# Editing a nanobody against a bacterial monooxygenase

The starting design is a 115-residue nanobody (VHH) modelled against the edge of a β-sheet, and the adjoining loop and helix, of an antibiotic biosynthesis monooxygenase from Geodermatophilus obscurus.

Target sequence: MSFIQIVEMRSRDIEELEALYEKWERATEGTATLRRSILTRDRSDPHQVTVIAFFDSYEAAMQNSRLPETTALAEKAAALAEGPLAFRDLDVLDEHPGTTRVSP

Starting design: EVQLVESGGGLVQAGESLRLSCAASGSISDFQQVGWYRQPPGKQREGVAAILGSGFTNYAESVKGRFAISKANAKNTVYLQMNSLRPEDTAVYYCKVYSPSGNYWGQGTQVTVSS

Predicted starting complex, target first:
Amino acid sequence: MSFIQIVEMRSRDIEELEALYEKWERATEGTATLRRSILTRDRSDPHQVTVIAFFDSYEAAMQNSRLPETTALAEKAAALAEGPLAFRDLDVLDEHPGTTRVSP
Amino acid sequence: EVQLVESGGGLVQAGESLRLSCAASGSISDFQQVGWYRQPPGKQREGVAAILGSGFTNYAESVKGRFAISKANAKNTVYLQMNSLRPEDTAVYYCKVYSPSGNYWGQGTQVTVSS
Repeated sequence: MSFIQIVEMRSRDIEELEALYEKWERATEGTATLRRSILTRDRSDPHQVTVIAFFDSYEAAMQNSRLPETTALAEKAAALAEGPLAFRDLDVLDEHPGTTRVSP
Repeated sequence: EVQLVESGGGLVQAGESLRLSCAASGSISDFQQVGWYRQPPGKQREGVAAILGSGFTNYAESVKGRFAISKANAKNTVYLQMNSLRPEDTAVYYCKVYSPSGNYWGQGTQVTVSS
């Protein structure tokens, strides 16, 4: 069952966060179990940051969370955050690929 | 399974101090993060302070310099020292543990700061 982790934090250092996640992706290429990650900023509160991480399973996410590079990422992200990180662990019940409407 | 119990809340006057405790029923020595959150009356829950397994701490801007989070591993307890309290700090305070063995919330403790 596919799995998504939501990570929420407040930060004034969005550019540094972007660079941090990019560095993590390069450092874990070939060993990470992450399928995709999306870094977002709330439209109504530009210091509210949400990361959406996609995995093939909860077990894959747990393997990723134990990588030394991921532990280092968590600490560096916390250094750029104002207050605790919040995590939501979500099982994917259904997934629909987006479709572009075909023009006649 | 780990249970978390917050304590130390109460009614205080502005400018006073309180120390909140978050006691765990089992070991939390391998935690990734322990966070304090608060829910003011009629508002959404917000993050207040965090301590990581490494000992690194961070704080919401609104409490920085007034609040201090700490951990006593021997007691499986995390503390939030709240100094120079303001009426705006009135809320139910919750602790949450993120660990490899699971993620756990406490039941909450009320802090009321009168002017």

All structures and effects here are computed predictions, and none has been confirmed by experiment. Residues are numbered sequentially along each chain, not by an antibody scheme.

The binder's Gln33 (CDR1) and Tyr37 (framework) hydrogen-bond to the backbone of target Leu85, while Tyr37 and Ala50 rest on target Pro84. In CDR2, Leu52, Ser54 and Phe56 cover the target helix at Glu75, Ala78 and Ala79, and Asn58 and Tyr59 bond to the backbone around target Gly83. Tyr98 in CDR3 lies against target Phe87 and bonds to its backbone.

Each mutant is made from, and compared with, the working design, meaning the best so far.

## The target's exposed backbone and nearby helices

What does Gln33Phe do in CDR1?

Result: Predicted binding is reduced, and the mutant cannot be placed reliably. A phenyl ring cannot replace the amide's hydrogen bond to target Leu85, which may contribute.

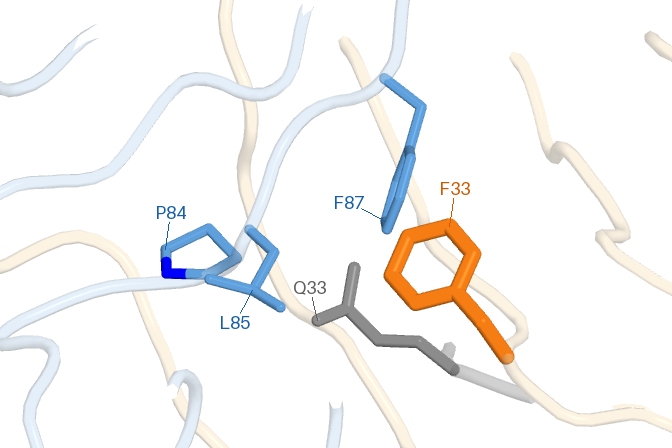
Gln33Phe near target Pro84, Leu85 and Phe87, with the old side chain gray, the new one orange and target residues blue. Dashes in these pictures mark polar contacts in a single prediction; the text follows the consensus of the predictions, so the two can differ.

How does Asn58Lys + Tyr98Phe fare?

Result: Predicted affinity falls, with no dependable binding geometry. Binder Asn58 bonds to the backbone of target Ala78 and Gly83, and Tyr98 to that of Phe87. Losing either the compact amide or the hydroxyl could be responsible.

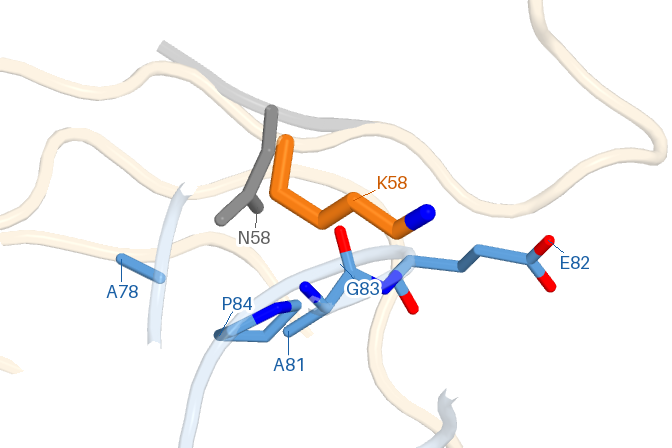
Asn58Lys, overlaid on the earlier pose, near target Ala78, Gly83 and Pro84.

What follows from Ser54Lys + Pro100Leu?

Result: Predicted binding is reduced and the pose becomes uncertain. Binder Ser54 bonds to target Glu75, while Pro100 in CDR3 only grazes target Met62 and Arg66. Lysine could in principle pair with the glutamate, but the two edits together show no benefit.

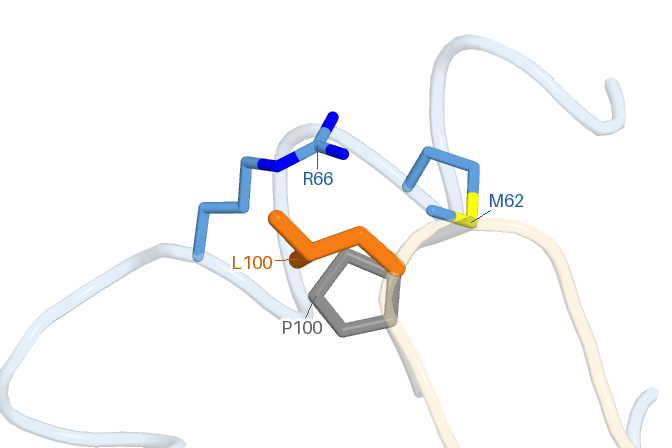
Pro100Leu, overlaid on the earlier pose, near target Met62 and Arg66.

What about Tyr98Leu + Pro100Asp, both in CDR3?

Result: Predicted affinity falls, again without a trustworthy pose. Leucine lacks the ring and hydroxyl that Tyr98 presents to target Phe87, and aspartate adds charge where proline brushes target Met62. Either may be costly.

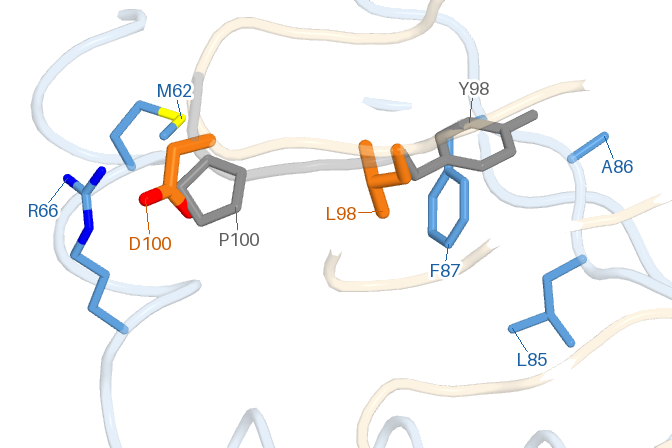
Tyr98Leu + Pro100Asp, overlaid on the earlier pose, near target Met62, Arg66 and Phe87.

How does CDR2 respond to Leu52Ile + Tyr59His?

Result: Predicted binding is improved, and this becomes the working design. Ile52 covers target Glu75 and Ala78 as leucine did. His59 makes only light contact with target Glu82 and Gly83, losing the backbone bond, and binder Tyr37 and Tyr98 also lose their bonds to the target backbone. These contacts do not explain the gain.

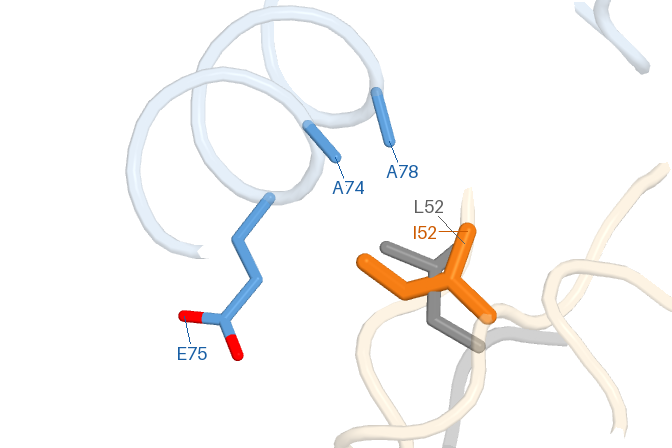
Leu52Ile beside target Ala74, Glu75 and Ala78.

What is the effect of Gln33Ile + Ser54Tyr?

Result: Predicted affinity falls sharply, and no reliable pose emerges. Binder Gln33 now packs against target Pro84 and Leu85 while bonding to the latter, a bond isoleucine's side chain cannot make. Tyrosine also adds bulk where Ser54 now just brushes target Glu75, so the cause is ambiguous.

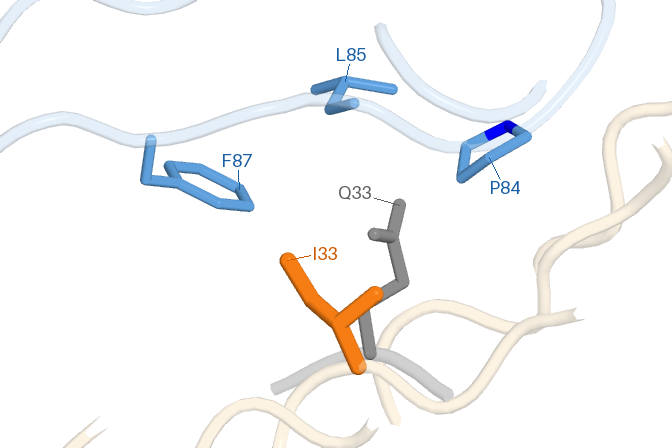
Gln33Ile, overlaid on the earlier pose, near target Pro84, Leu85 and Phe87.

And Gln33Arg on its own?

Result: Predicted binding is greatly reduced, leaving the pose unresolved. Arginine can donate hydrogen bonds, but its length and charge probably suit the nonpolar surroundings of target Pro84 and Leu85 less well than glutamine's neutral amide.

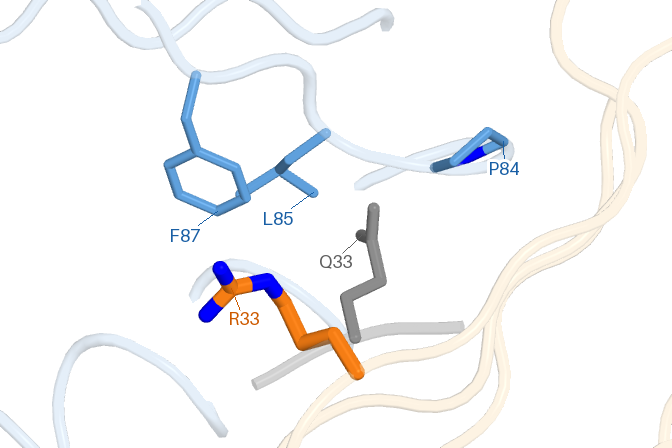
Gln33Arg, overlaid on the earlier pose, near target Pro84, Leu85 and Phe87.

## The target strand and its flanks

What happens with Tyr98His?

Result: Predicted affinity falls. Histidine keeps the contact with target Phe87 and adds a bond to Asp89. Binder His59 and Pro100 also gain backbone bonds, to target Gly83 and Tyr58 respectively. Tyrosine's larger ring may fit better, but the contacts give no clear reason for the loss.

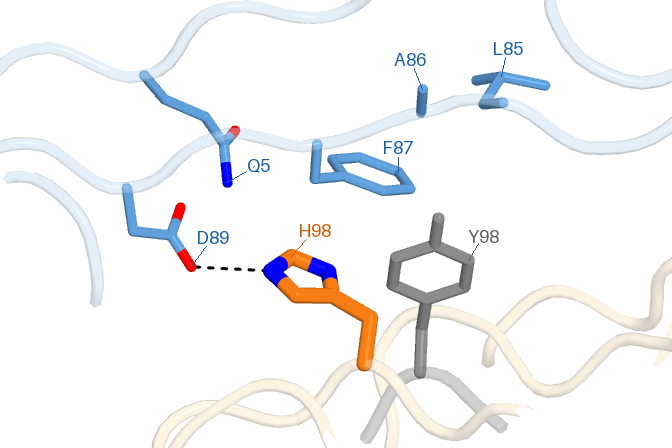
Tyr98His near target Gln5, Phe87 and Asp89.

What does Ser101Gly change in CDR3?

Result: Predicted binding is improved, so the edit joins the working design. Serine has no stable target contact, whereas Gly101 bonds through its backbone to target Asp89. Binder Pro100 now packs against target Met62, and Asn103 bonds to the backbone of target Phe87. Glycine's conformational freedom probably lets the loop settle closer.

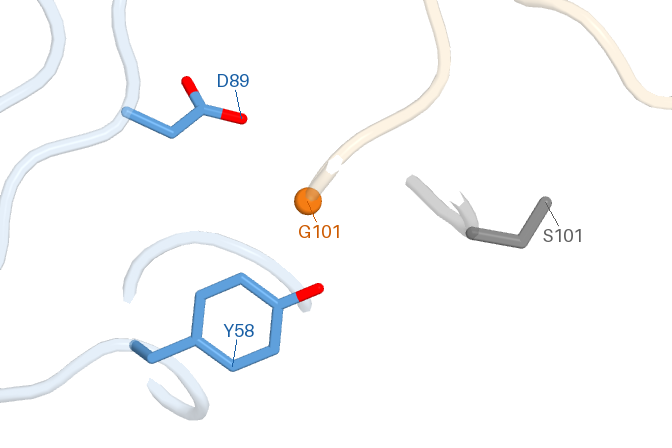
Ser101Gly near target Tyr58 and Asp89, with the old binder overlaid on the new pose.

How does Gln33Val + Tyr98Asn compare?

Result: Predicted affinity drops steeply and the placement is unreliable. In the working design, Gln33 spans target Pro84, Leu85 and Phe87, while Tyr98 lies on target Phe87 and bonds to Gln5 and Asp89. Both replacements are shorter and may not reach these partners.

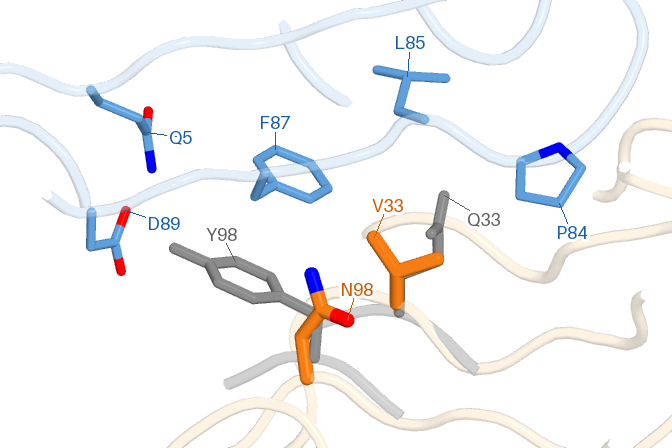
Gln33Val + Tyr98Asn, overlaid on the earlier pose, near target Gln5, Pro84, Leu85, Phe87 and Asp89.

What comes of Ser54Asn + Gly101Met?

Result: Predicted binding is much reduced. Asn54 turns a light touch on target Glu75 into a hydrogen bond, but binder Ile52 loses contact with that glutamate. Met101 gives up the bond to target Asp89 and finds no lasting partner. Losing glycine is a plausible cause, though it is not isolated here.

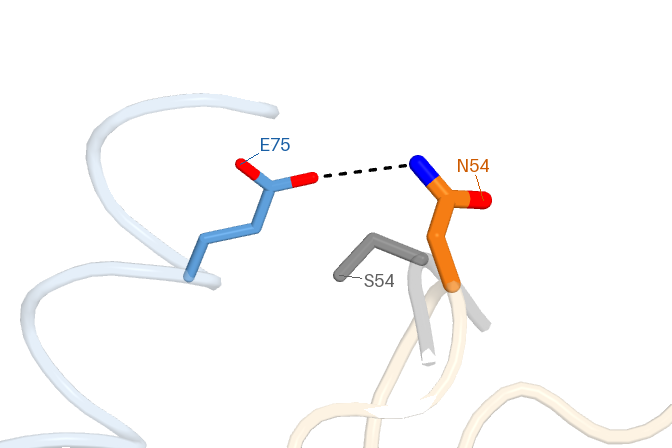
Ser54Asn beside target Glu75.

What does Ala50Gly + Pro100Phe do?

Result: Predicted affinity rises, and both edits are carried forward. Gly50 keeps only a trace of alanine's contact with target Pro84. Where proline rests on target Met62 alone, Phe100 reaches target Phe3, Tyr58, Ala61, Met62 and Ser65. Covering this largely hydrophobic patch with a ring is the likelier source of the gain, although neither edit is tried alone.

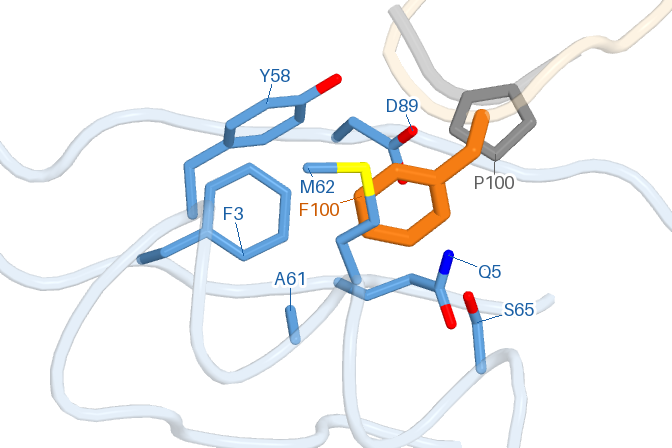
Pro100Phe among target Phe3, Tyr58, Ala61, Met62 and Ser65.

## Around target Pro84 and Phe87

What is the effect of Gly35Leu, at the end of CDR1?

Result: Predicted binding is reduced. Leucine packs against target Pro84, which glycine hardly reaches, and binder Ile52 and Ser54 gain contacts. However, binder Gln33 stops packing on target Pro84 and Leu85, and Tyr37 leaves Pro84. The added bulk seems to displace well-placed neighbours.

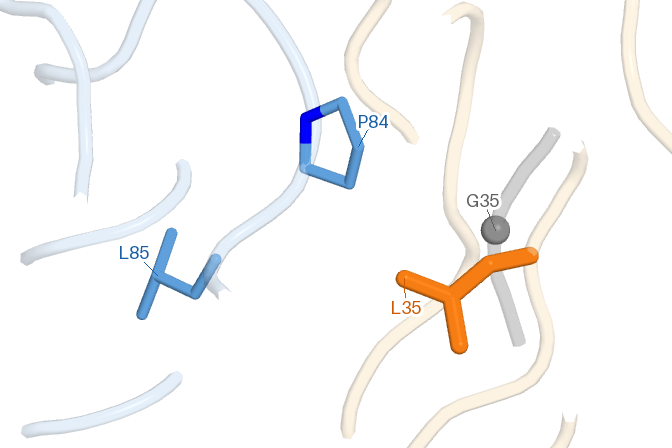
Gly35Leu beside target Pro84 and Leu85.

How about Phe56Ile + Tyr98Val?

Result: Predicted affinity falls a long way. Ile56 retains target Ala78 and Ala79 and adds Glu75. Val98 still touches target Phe87 but loses the bonds to Gln5 and Asp89, making it the more obvious suspect of the two.

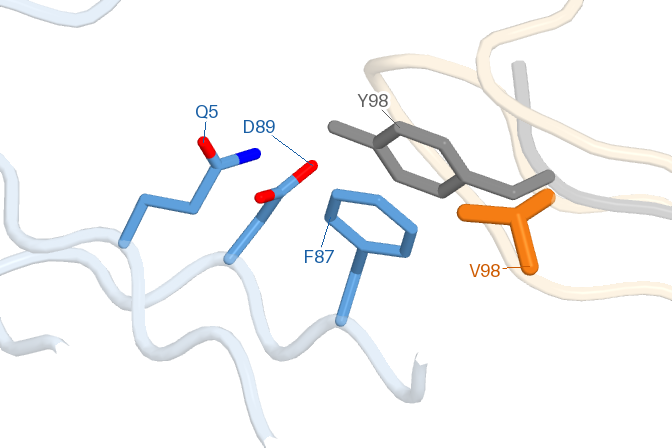
Tyr98Val near target Gln5, Phe87 and Asp89.

Where does Tyr98Asp + Asn103Lys lead?

Result: Predicted binding is strongly reduced. Lys103 keeps the bond to target Phe87, packs against it and forms a salt bridge with target Asp89. Yet Asp98 lacks tyrosine's bonds to target Gln5 and Asp89, and binder Gly101 loses Asp89 too. The new ion pair apparently cannot compensate.

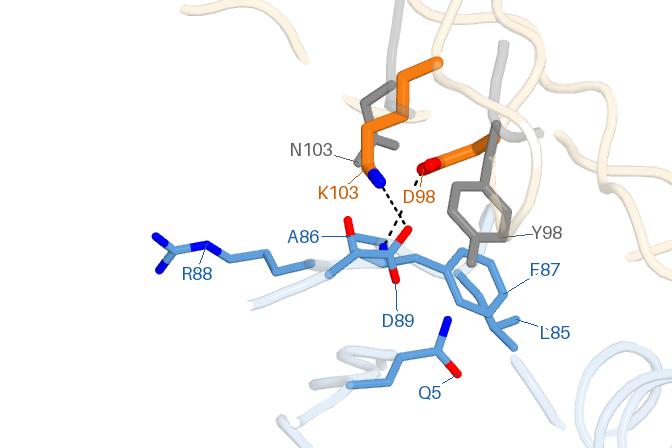
Tyr98Asp + Asn103Lys near target Gln5, Phe87 and Asp89.

What does Gln33Tyr + Asn58Met bring?

Result: Predicted affinity falls markedly. Tyr33 preserves glutamine's contacts, including the bond to target Leu85. Met58 trades the bonds to target Ala78 and Gly83 for packing on Ala78 and Leu85, while binder Tyr37 swaps its Pro84 contact for a Leu85 bond. Binder Glu61 also no longer sits near the like-charged target Glu82. Losing asparagine's bonds may outweigh that relief, though tyrosine's bulk could contribute.

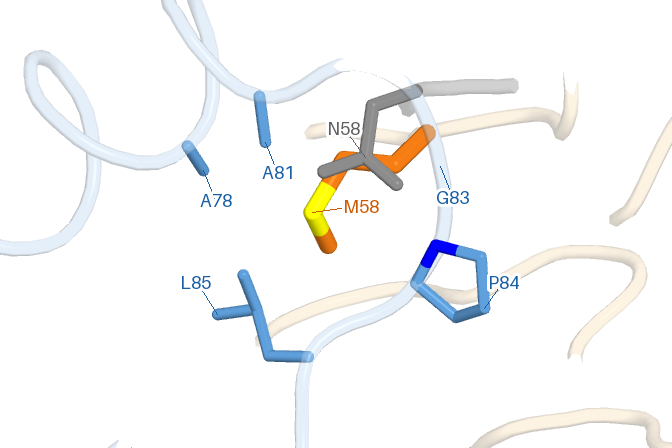
Asn58Met near target Ala78, Gly83 and Leu85.

How does Gln33Met + Gly101Tyr turn out?

Result: Predicted binding is reduced by a wide margin. Met33 packs as glutamine does but cannot keep the bond to target Leu85. Tyr101 loses the bond to target Asp89 and only skims target Tyr58. Either lost bond could account for the decline.

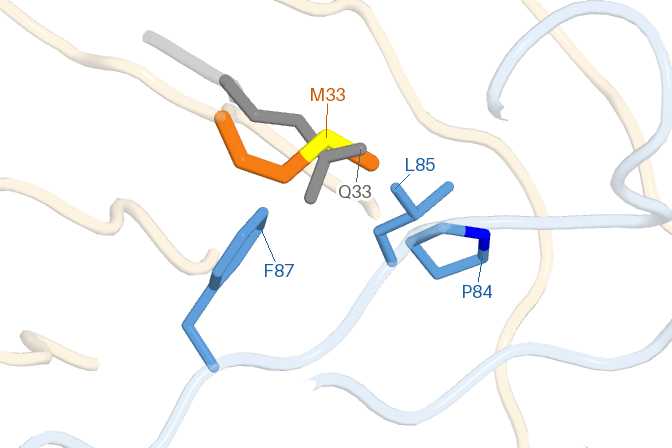
Gln33Met near target Pro84, Leu85 and Phe87.

## What the predictions favor

The best design carries Ala50Gly + Leu52Ile + Tyr59His + Pro100Phe + Ser101Gly. Its predicted binding is greatly improved over the start, and its interface is modelled with confidence.

Final design: EVQLVESGGGLVQAGESLRLSCAASGSISDFQQVGWYRQPPGKQREGVAGIIGSGFTNHAESVKGRFAISKANAKNTVYLQMNSLRPEDTAVYYCKVYSFGGNYWGQGTQVTVSS

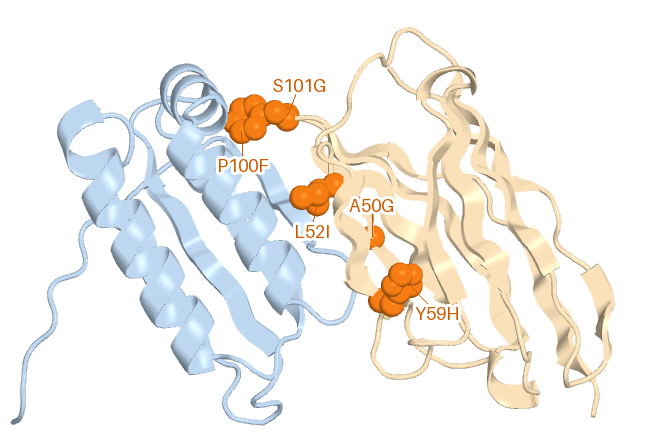
The final complex, with the target pale blue, the binder pale orange and side chains that differ from the start as orange spheres.

The predictions favor neutral polar groups on the binder that meet the target's exposed backbone: Gln33 at target Leu85, Asn58 at Ala78 and Gly83, and Asn103 at Phe87. Binder Tyr98 supplies both a ring for target Phe87 and a hydroxyl for Gln5 and Asp89. Beside it, they favor an aromatic residue at binder position 100 for the patch around target Phe3, Tyr58 and Met62, followed by glycine to bring the backbone up to Asp89. Binder Ile52 and Phe56 give nonpolar cover to the helix around target Ala78, with a small Ser54 at Glu75.

They disfavor bulk at binder position 35, next to target Pro84, and every tested replacement of Gln33, Ser54, Asn58, Tyr98 or Gly101. The evidence is firmest at positions 33, 35, 98 and 101, where single edits isolate an effect. Avoid trading the existing fit for an extra hydrogen bond or salt bridge, since several mutants gain one and still lose predicted affinity.